# Design review: a nanobody against ferrous iron transport protein A

The target was ferrous iron transport protein A from an unclassified member of the Planctomycetaceae; the sequence used may represent one domain of it.

Target sequence: MSYTTGMELVPLCAMTAGETGLIREVDGTADFVKRLCEMGLSHGSEIQMLTPGTPCIVAVNHQRISLRGDDEMAIYVEILRPALKN

Starting nanobody: DVQLVESGGGLVQAGGSLGLSCAASGTISKILRMGWYRQAPGKQREMVATSFRRGITEYADSAKGRFTISRDNAKNTVYLQMNSLKPEDTAVYYCNYVIAVSPRYVDRYWGQGTQVTVSS

The two are predicted to dock like this:
Amino acid sequence: MSYTTGMELVPLCAMTAGETGLIREVDGTADFVKRLCEMGLSHGSEIQMLTPGTPCIVAVNHQRISLRGDDEMAIYVEILRPALKN
Amino acid sequence: DVQLVESGGGLVQAGGSLGLSCAASGTISKILRMGWYRQAPGKQREMVATSFRRGITEYADSAKGRFTISRDNAKNTVYLQMNSLKPEDTAVYYCNYVIAVSPRYVDRYWGQGTQVTVSS
């Protein structure tokens, strides 16, 4: 299976259940960014949306993680799509 | 609003080089990604090179070692230096910016495209 990357960069909160993507940016307080990095949530990490919402439940490194974002915190994800055929 | 204008395209012989630029104007907030994409006739648009914050870059396999993305933050401009050009690089090249409006929203902007033609 191949994937198309580089086409769709969205906020985490815009992901729907079952979508998989690569983390491209994490914004927030220094403590928030550090905590996410320690959990493996950094540039290039694969993330899957399991349960959208606030909080949302995501899968990272084979673990389920509950995340709460606010107006000053953001995770931006490049969506992985199966490659389209002509 | 943000407007993107590409320039630098043209006709070049195989093995030659071209430099593309894409200047952004308007109200510009946090830019998450700057990128160059291309579309050849009859093909889908594909990523060529992208630049993220903190200097992280990605290249398509077809571009690695030949193309270099760079930027001038003072001019809100992204560049693509293309070396060792091949006829298969012939396409319309587009720049794209993704801009964070808020933690919940991004805006996407595309340029009008610039033609690159590589003759054998």
């Amino acid at each position: 299976m191949s994937y198309t990357t580089g086409m769709e960069l969205v906020p985490l909160c815009a992901m729907t259940a079952g979508e998989t993507g690569l983390i491209r940016e994490v914004d927030g307080t220094a403590d928030f960014v550090k905590r996410l990095c320690e959990m493996g949530l950094s540039h290039g990490s694969e993330i899957q949306m399991l349960t959208p919402g606030t909080p949302c439940i995501v899968a990272v490194n084979h673990q389920r993680i509950s995340l709460r974002g606010d107006d000053e915190m953001a995770i931006y994800v490049e969506i992985l799509r199966p490659a389209l055929k002509n | 609003d943000v407007q993107l204008v590409e320039s630098g395209g043209g006709l070049v012989q195989a093995g030659g080089s071209l430099g593309l630029s894409c200047a952004a104007s308007g109200t510009i907030s946090k830019i998450l990604r700057m990128g160059w994409y291309r579309q050849a006739p009859g093909k889908q648009r594909e990523m060529v090179a992208t630049s993220f914050r903190r200097g992280i870059t990605e290249y398509a396999d077809s571009a690695k070692g030949r193309f270099t993305i760079s930027r001038d933050n003072a001019k809100n401009t992204v560049y693509l230096q293309m070396n060792s050009l091949k006829p298969e690089d012939t396409a319309v090249y587009y720049c794209n910016y993704v801009i964070a409006v808020s933690p919940r929203y991004v805006d996407r902007y595309w340029g009008q495209g610039t033609q690159v033609t590589v003759s054998s």

The site lay across the target's strands and adjoining loops, with hydrophobic surface at Met7, Leu9, Pro11 and Tyr76 and a polar region at Arg24, Glu25, Asp27 and His43. Numbering runs sequentially along each chain and follows no antibody scheme. All structures and binding effects described here were predicted, and none was measured.

Each mutant was made from, and compared with, the parent sequence, meaning the best design at that point.

## The hydrophobic surface around target Leu9

Isoleucine in place of Arg33 in CDR1, with tryptophan in place of Val98 in CDR3, seemed to help predicted binding. The arginine had touched target Leu9, hydrogen-bonded to the Gly6 backbone and formed a salt bridge with Glu78. Isoleucine gave up the polar links and rested against target Met7, Leu9 and Glu25, while tryptophan extended position 98 from Leu9 to Met7 and Glu8. The pose shifted, costing binder Arg53 its salt bridge to target Glu25. Better hydrophobic coverage probably outweighed the losses, though neither mutation could be credited alone. Both were carried forward.

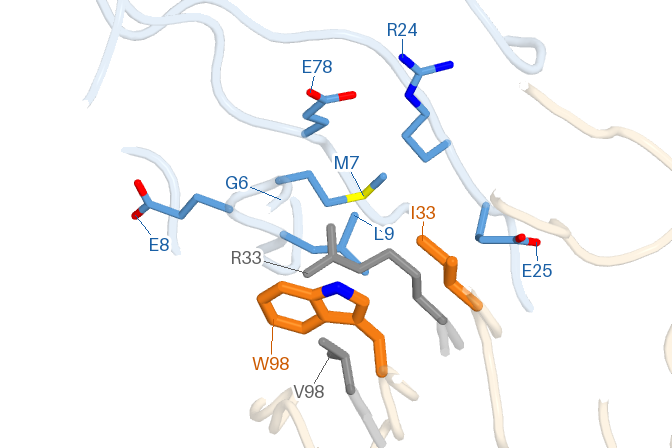
Isoleucine in place of Arg33 and tryptophan in place of Val98, with old side chains gray, new ones orange, and target residues including Met7, Leu9 and Glu78 blue. Each close-up shows one of several predicted models, with close polar atoms joined by dashes; the text goes by what most predictions agree on, which may be fewer bonds.

The mutant with phenylalanine in place of Val106, in CDR3, was predicted to engage the target less strongly than the parent sequence did. Valine had touched target Pro11 and Tyr76, and the ring reached Leu9 and Val10 as well. However, binder Trp98 lost target Glu8, and binder Ala100 lost Tyr76. The rigid ring may have fitted awkwardly, and it was not kept.

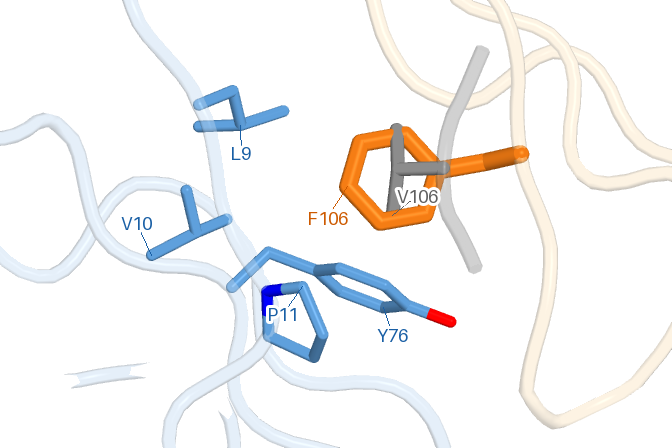
Phenylalanine in place of Val106, beside target Leu9, Val10, Pro11 and Tyr76.

In a word, the prediction for leucine in place of Val106 was better. Leucine reached the same target residues as phenylalanine, with the same losses elsewhere, but the backbone of binder Pro103 gained a hydrogen bond to target Tyr76. A flexible aliphatic chain may have covered more surface than valine while letting the loop settle. Leucine joined the parent sequence.

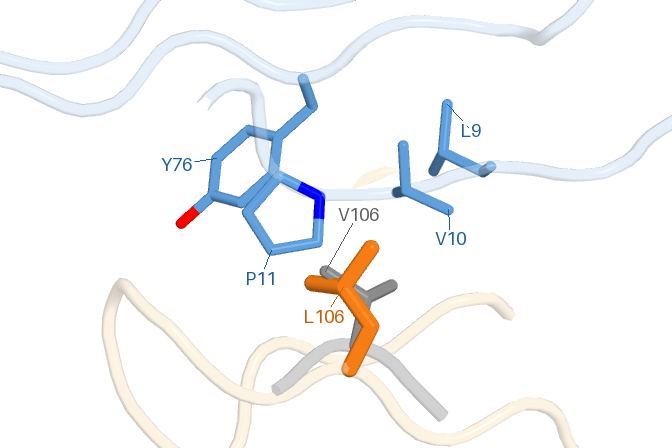
Leucine in place of Val106, beside target Leu9, Val10, Pro11 and Tyr76.

## CDR1 and CDR2 around target Glu25

The sequence containing valine in place of Arg54 in CDR2 and asparagine in place of Arg108 in CDR3 was computed to bind more tightly. Arg54 had only grazed the target, whereas valine lay against target His43 and hydrogen-bonded through its backbone to Glu25. Asparagine made no steady contact, giving up the bond from Arg108 to the target's Met7 backbone. The contacts suggested position 54 as the source of the gain, but no mutant isolated it. Both mutations were retained.

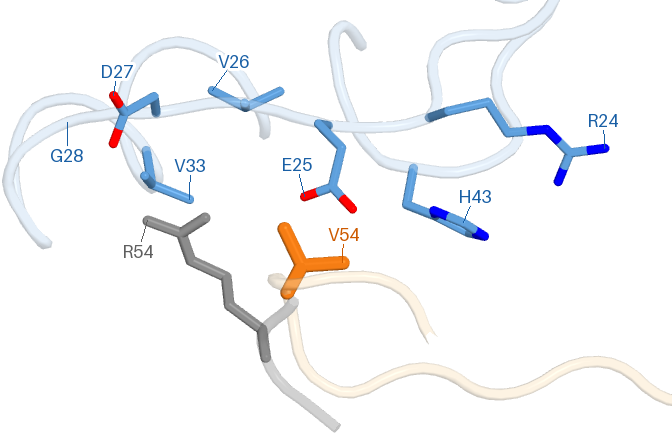
Valine in place of Arg54, with target residues including Glu25, Val26 and His43.

Arginine in place of Leu32 in CDR1, with glycine in place of Val54, was expected to leave the binder far less able to bind. Arginine kept leucine's contacts with target Glu25 and Tyr76 and added salt bridges to Glu25 and Asp27. Glycine, however, lost valine's contacts, and the backbone bond from binder Arg53 to Glu25 also disappeared. A loosened CDR2 may have cost more than the charge pairs returned. The pair was dropped.

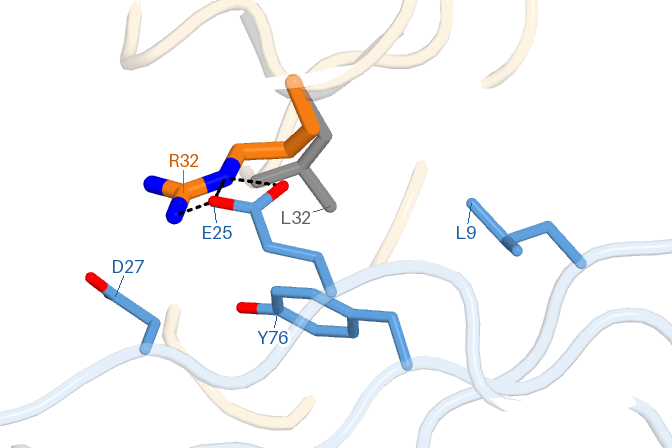
Arginine in place of Leu32, near target Leu9, Glu25, Asp27 and Tyr76.

Once leucine was introduced in place of Ile33, the modelled interaction weakened. Leucine kept target Met7 but lost Leu9 and Glu25, and the backbones of binder Arg53 and Val54 no longer bonded to Glu25. Because these side chains are isomers, the result pointed to shape: isoleucine's branch near the backbone apparently suited this space. Isoleucine stayed.

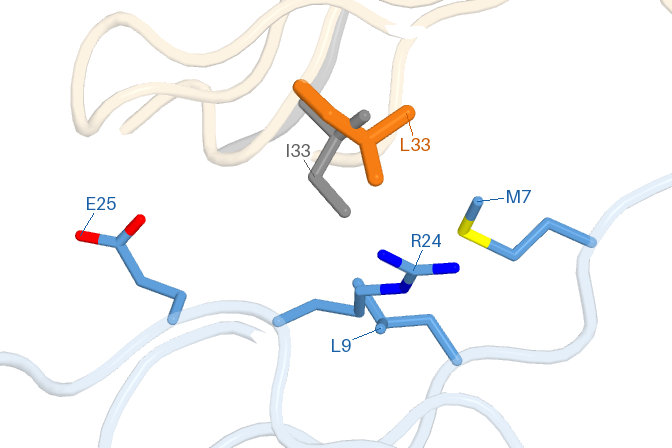
Leucine in place of Ile33, near target Met7, Leu9, Arg24 and Glu25.

Valine in place of Ile33, together with valine in place of Glu58 in CDR2, seemed to hurt predicted binding. The shorter residue at 33 reached only target Met7, suggesting that branching without length was insufficient, and the CDR2 backbone bonds to Glu25 were again lost. Position 58 also lost its salt bridge with target Arg24. Either mutation could have contributed, and neither was kept.

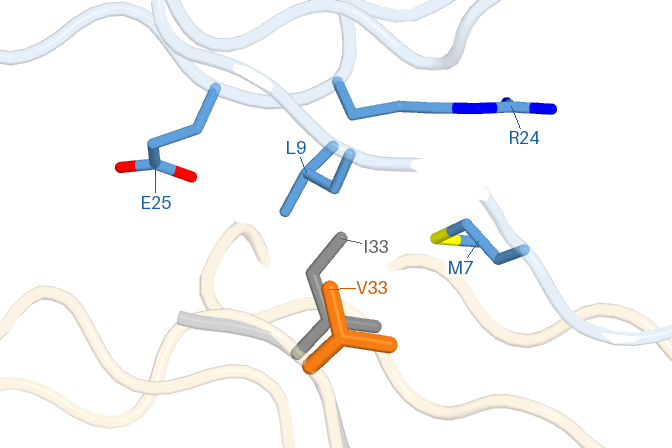
Valine in place of Ile33, near target Met7, Leu9, Arg24 and Glu25.

With tryptophan in place of Arg53 in CDR2, the binder was predicted to engage the target far less strongly than the parent sequence did. The backbone bond to target Glu25 survived, and only the contact between binder Trp98 and target Met7 went. That hardly explained so large a drop, although removing a positive charge near an acidic patch may have mattered. Arginine remained.

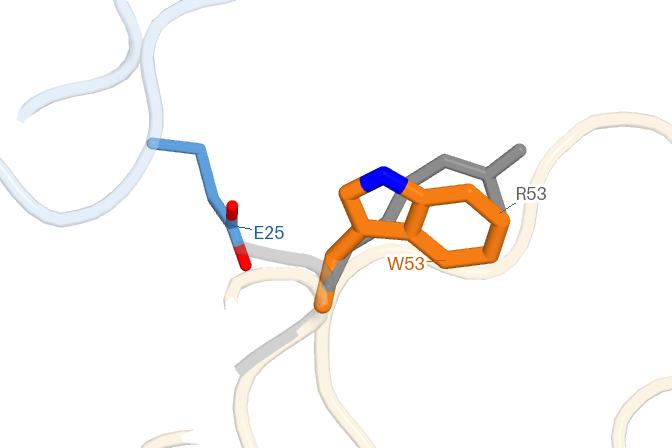
Tryptophan in place of Arg53, beside target Glu25.

The one-word computed verdict on histidine in place of Lys30 in CDR1, with asparagine in place of Arg53, was worse. Lysine had lain against target Asp27 and formed a salt bridge with it, while histidine offered only a hydrogen bond. Asparagine preserved the backbone bond to target Glu25. Both mutations removed positive charge near these acids, a plausible shared cost, and both were discarded.

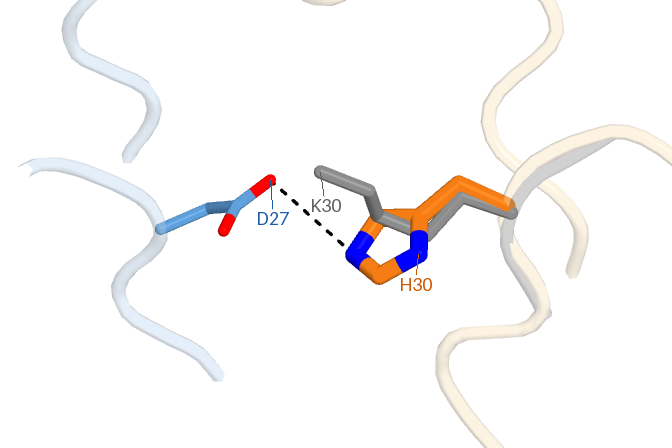
Histidine in place of Lys30, beside target Asp27.

The sequence containing tryptophan in place of Ile33 was modelled as binding much more loosely. The indole kept target Leu9 but exchanged Met7 and Glu25 for Gly6 and Glu78. Binder Phe52 lost target Met7, and the CDR2 backbone bonds to Glu25 gave way to a salt bridge from Arg53. The bulky ring probably displaced its neighbours, and it was rejected.

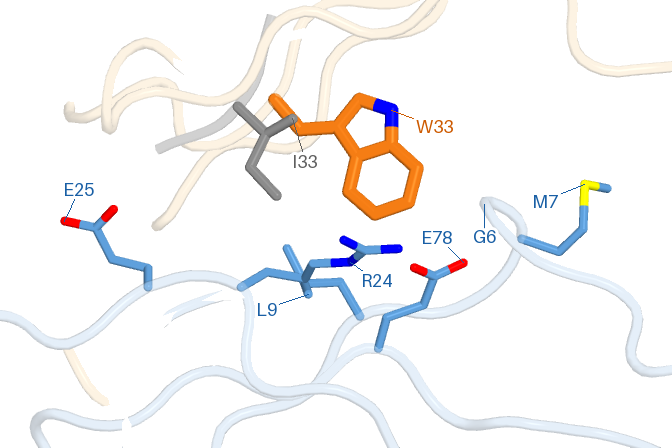
Tryptophan in place of Ile33, with target residues including Gly6, Met7, Leu9 and Glu78.

## CDR2 and CDR3, from target His43 to Tyr76

Tyrosine in place of Phe52 in CDR2, with leucine in place of Trp98, was expected to leave the nanobody much less able to bind. Tyrosine retained target Met7, Arg24 and His43 and added Glu25. Leucine touched only target Leu9, where the current parent's tryptophan spanned Met7, Glu8 and Leu9, and binder Tyr37 and Leu106 also lost packing. Reduced coverage was a likely cause, though the added hydroxyl could not be excluded. Neither mutation advanced.

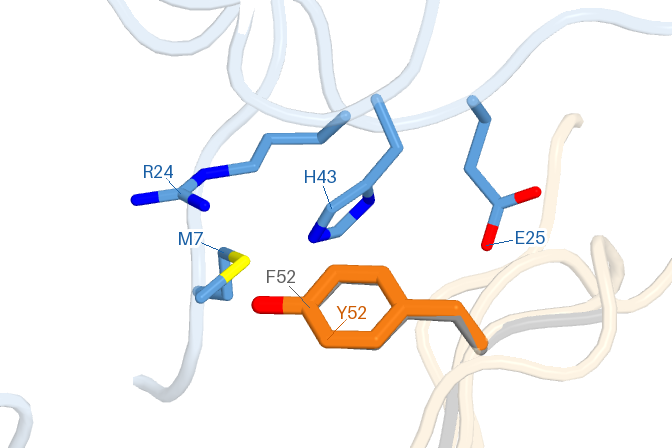
Tyrosine in place of Phe52, near target Met7, Arg24, Glu25 and His43.

Once alanine stood in place of Ile33 and threonine in place of Pro103 in CDR3, the predicted interaction weakened. Alanine scarcely reached target Met7, and the CDR2 backbone bonds to Glu25 were lost. Threonine touched target Ala74 but lacked proline's backbone bond to Tyr76. An underfilled space at 33 or a more flexible CDR3 could each have contributed. The parent sequence stood.

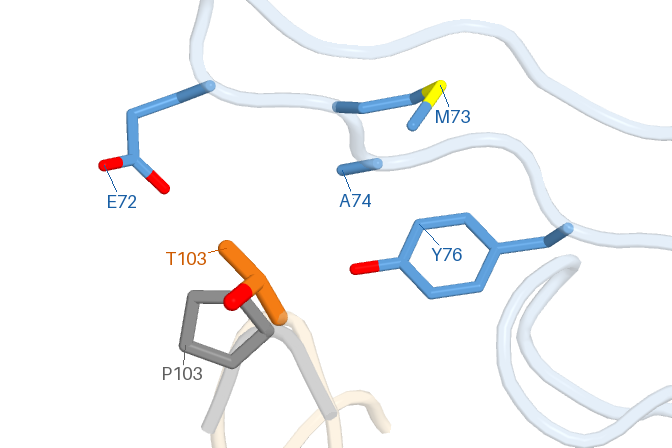
Threonine in place of Pro103, near target Glu72, Met73, Ala74 and Tyr76.

Histidine in place of Ile56 in CDR2, with proline in place of Leu106, appeared to hurt computed binding severely. Position 56 still touched target His43. Proline lost target Val10, and binder Pro103 lost its bond to Tyr76, perhaps because the new proline constrained the loop. The effects could not be separated, and the pair was set aside.

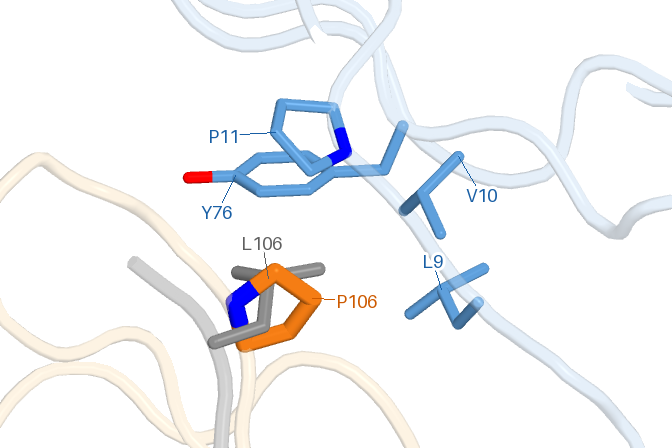
Proline in place of Leu106, beside target Leu9, Val10, Pro11 and Tyr76.

The mutant with aspartate in place of Phe52 and asparagine in place of Ile56 was predicted to engage the target far more weakly than its parent. Aspartate lost target Met7 and only brushed Arg24 and His43, while asparagine stayed against His43. Binder Ile33 lost target Leu9, and the CDR2 backbone bonds to Glu25 broke. Small polar groups apparently could not replace hydrophobic packing, even beside a positively charged target residue. Neither was adopted.

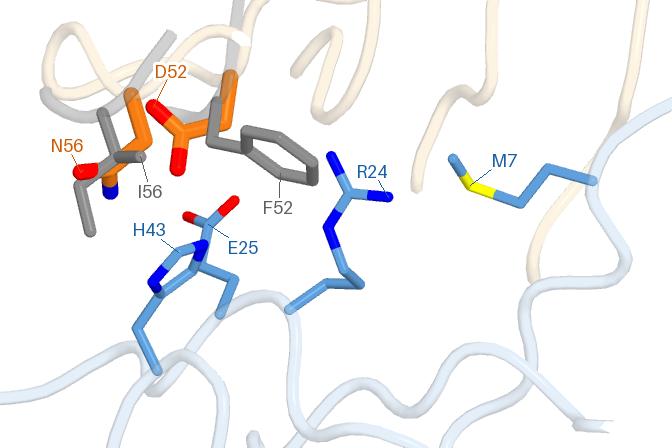
Aspartate in place of Phe52 and asparagine in place of Ile56, near target Met7, Arg24, Glu25 and His43.

Put briefly, the prediction for tryptophan in place of Phe52 with isoleucine in place of Trp98 was far worse. The larger ring at 52 gained target Leu9 but left His43, while isoleucine made only glancing contact with Leu9. The CDR2 backbone bonds to target Glu25 went too. Extra bulk at one position did not seem to substitute for bulk at the other, and the parent was unchanged.

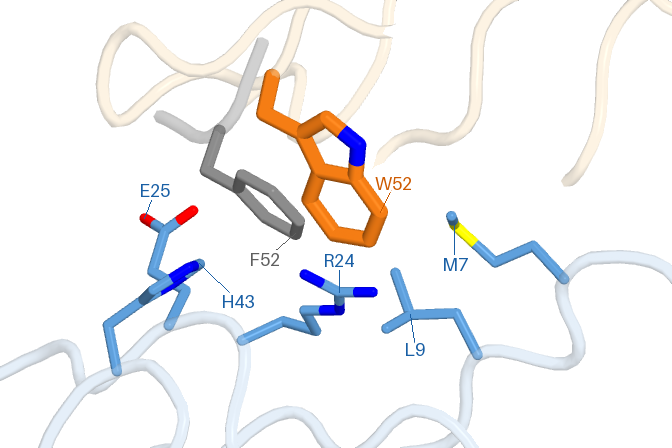
Tryptophan in place of Phe52, with target residues including Met7, Leu9, Arg24 and His43.

## The strand bearing target Arg24 and Glu25

The sequence containing isoleucine in place of Glu58 was computed to bind more loosely. The salt bridge to target Arg24 vanished, and isoleucine merely skimmed Arg24 and His43. With no other contacts changed, this was good evidence that the charge pair contributed. Glutamate was retained.

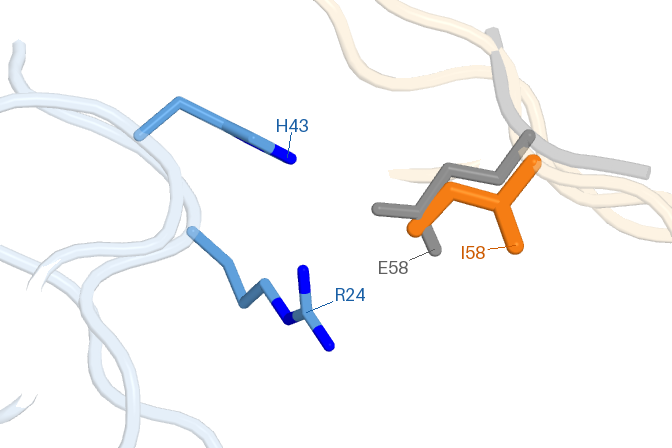
Isoleucine in place of Glu58, near target Arg24 and His43.

Glycine in place of Leu32, with valine in place of Glu58, was expected to leave the binder far less able to bind. The mutant could not be placed reliably on the target, so its contacts were unknown. Removing both leucine's packing against target Glu25 and Tyr76 and the salt bridge to Arg24 was a plausible cause. The mutations were not kept.

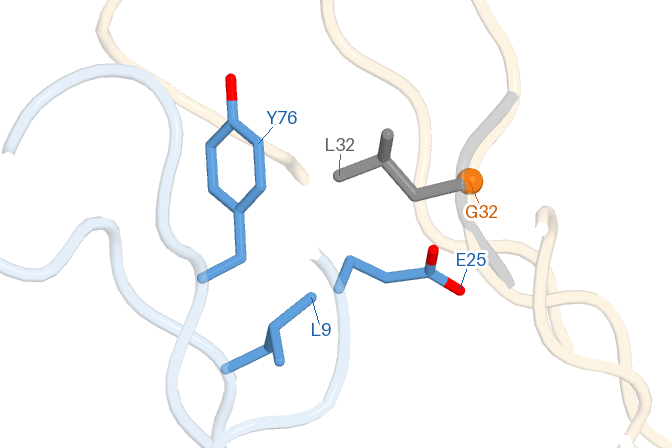
Glycine in place of Leu32, with the mutant laid onto the parent's pose near target Leu9, Glu25 and Tyr76.

## The whole interface

The best design carried isoleucine in place of Arg33, valine in place of Arg54, tryptophan in place of Val98, leucine in place of Val106 and asparagine in place of Arg108. Its predicted binding was far better than the starting nanobody's, and its interface was modelled with confidence.

Best sequence: DVQLVESGGGLVQAGGSLGLSCAASGTISKILIMGWYRQAPGKQREMVATSFRVGITEYADSAKGRFTISRDNAKNTVYLQMNSLKPEDTAVYYCNYWIAVSPRYLDNYWGQGTQVTVSS

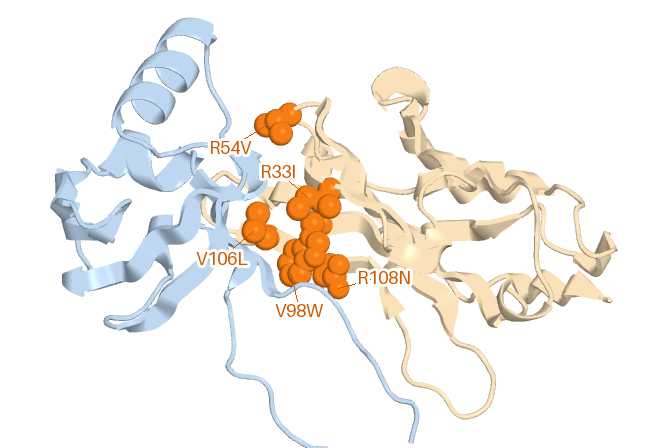
The whole final complex, with the target pale blue, the binder pale orange and side chains that differ from the start as orange spheres.

The predictions favored closely fitted hydrophobic coverage of target Met7 through Pro11, supplied by binder Ile33, Phe52, Trp98 and Leu106. Single mutations supported isoleucine at 33 and leucine at 106, whereas the aromatics at 52 and 98 were changed only in pairs. Around this core, they favored Glu58 opposite target Arg24, positive residues at 30 and 53 near the target's acids, aliphatic residues at 32, 54 and 56, and proline at 103.

They disfavored smaller, larger or differently branched residues at binder position 33, phenylalanine at 106 and tryptophan at 53, along with paired mutations that shrank Trp98 or put glycine at 32 or 54. New salt bridges to target Glu25 never rescued a mutant that had lost the backbone hydrogen bonds from binder positions 53 and 54, so the predictions favored side chains that left those bonds intact.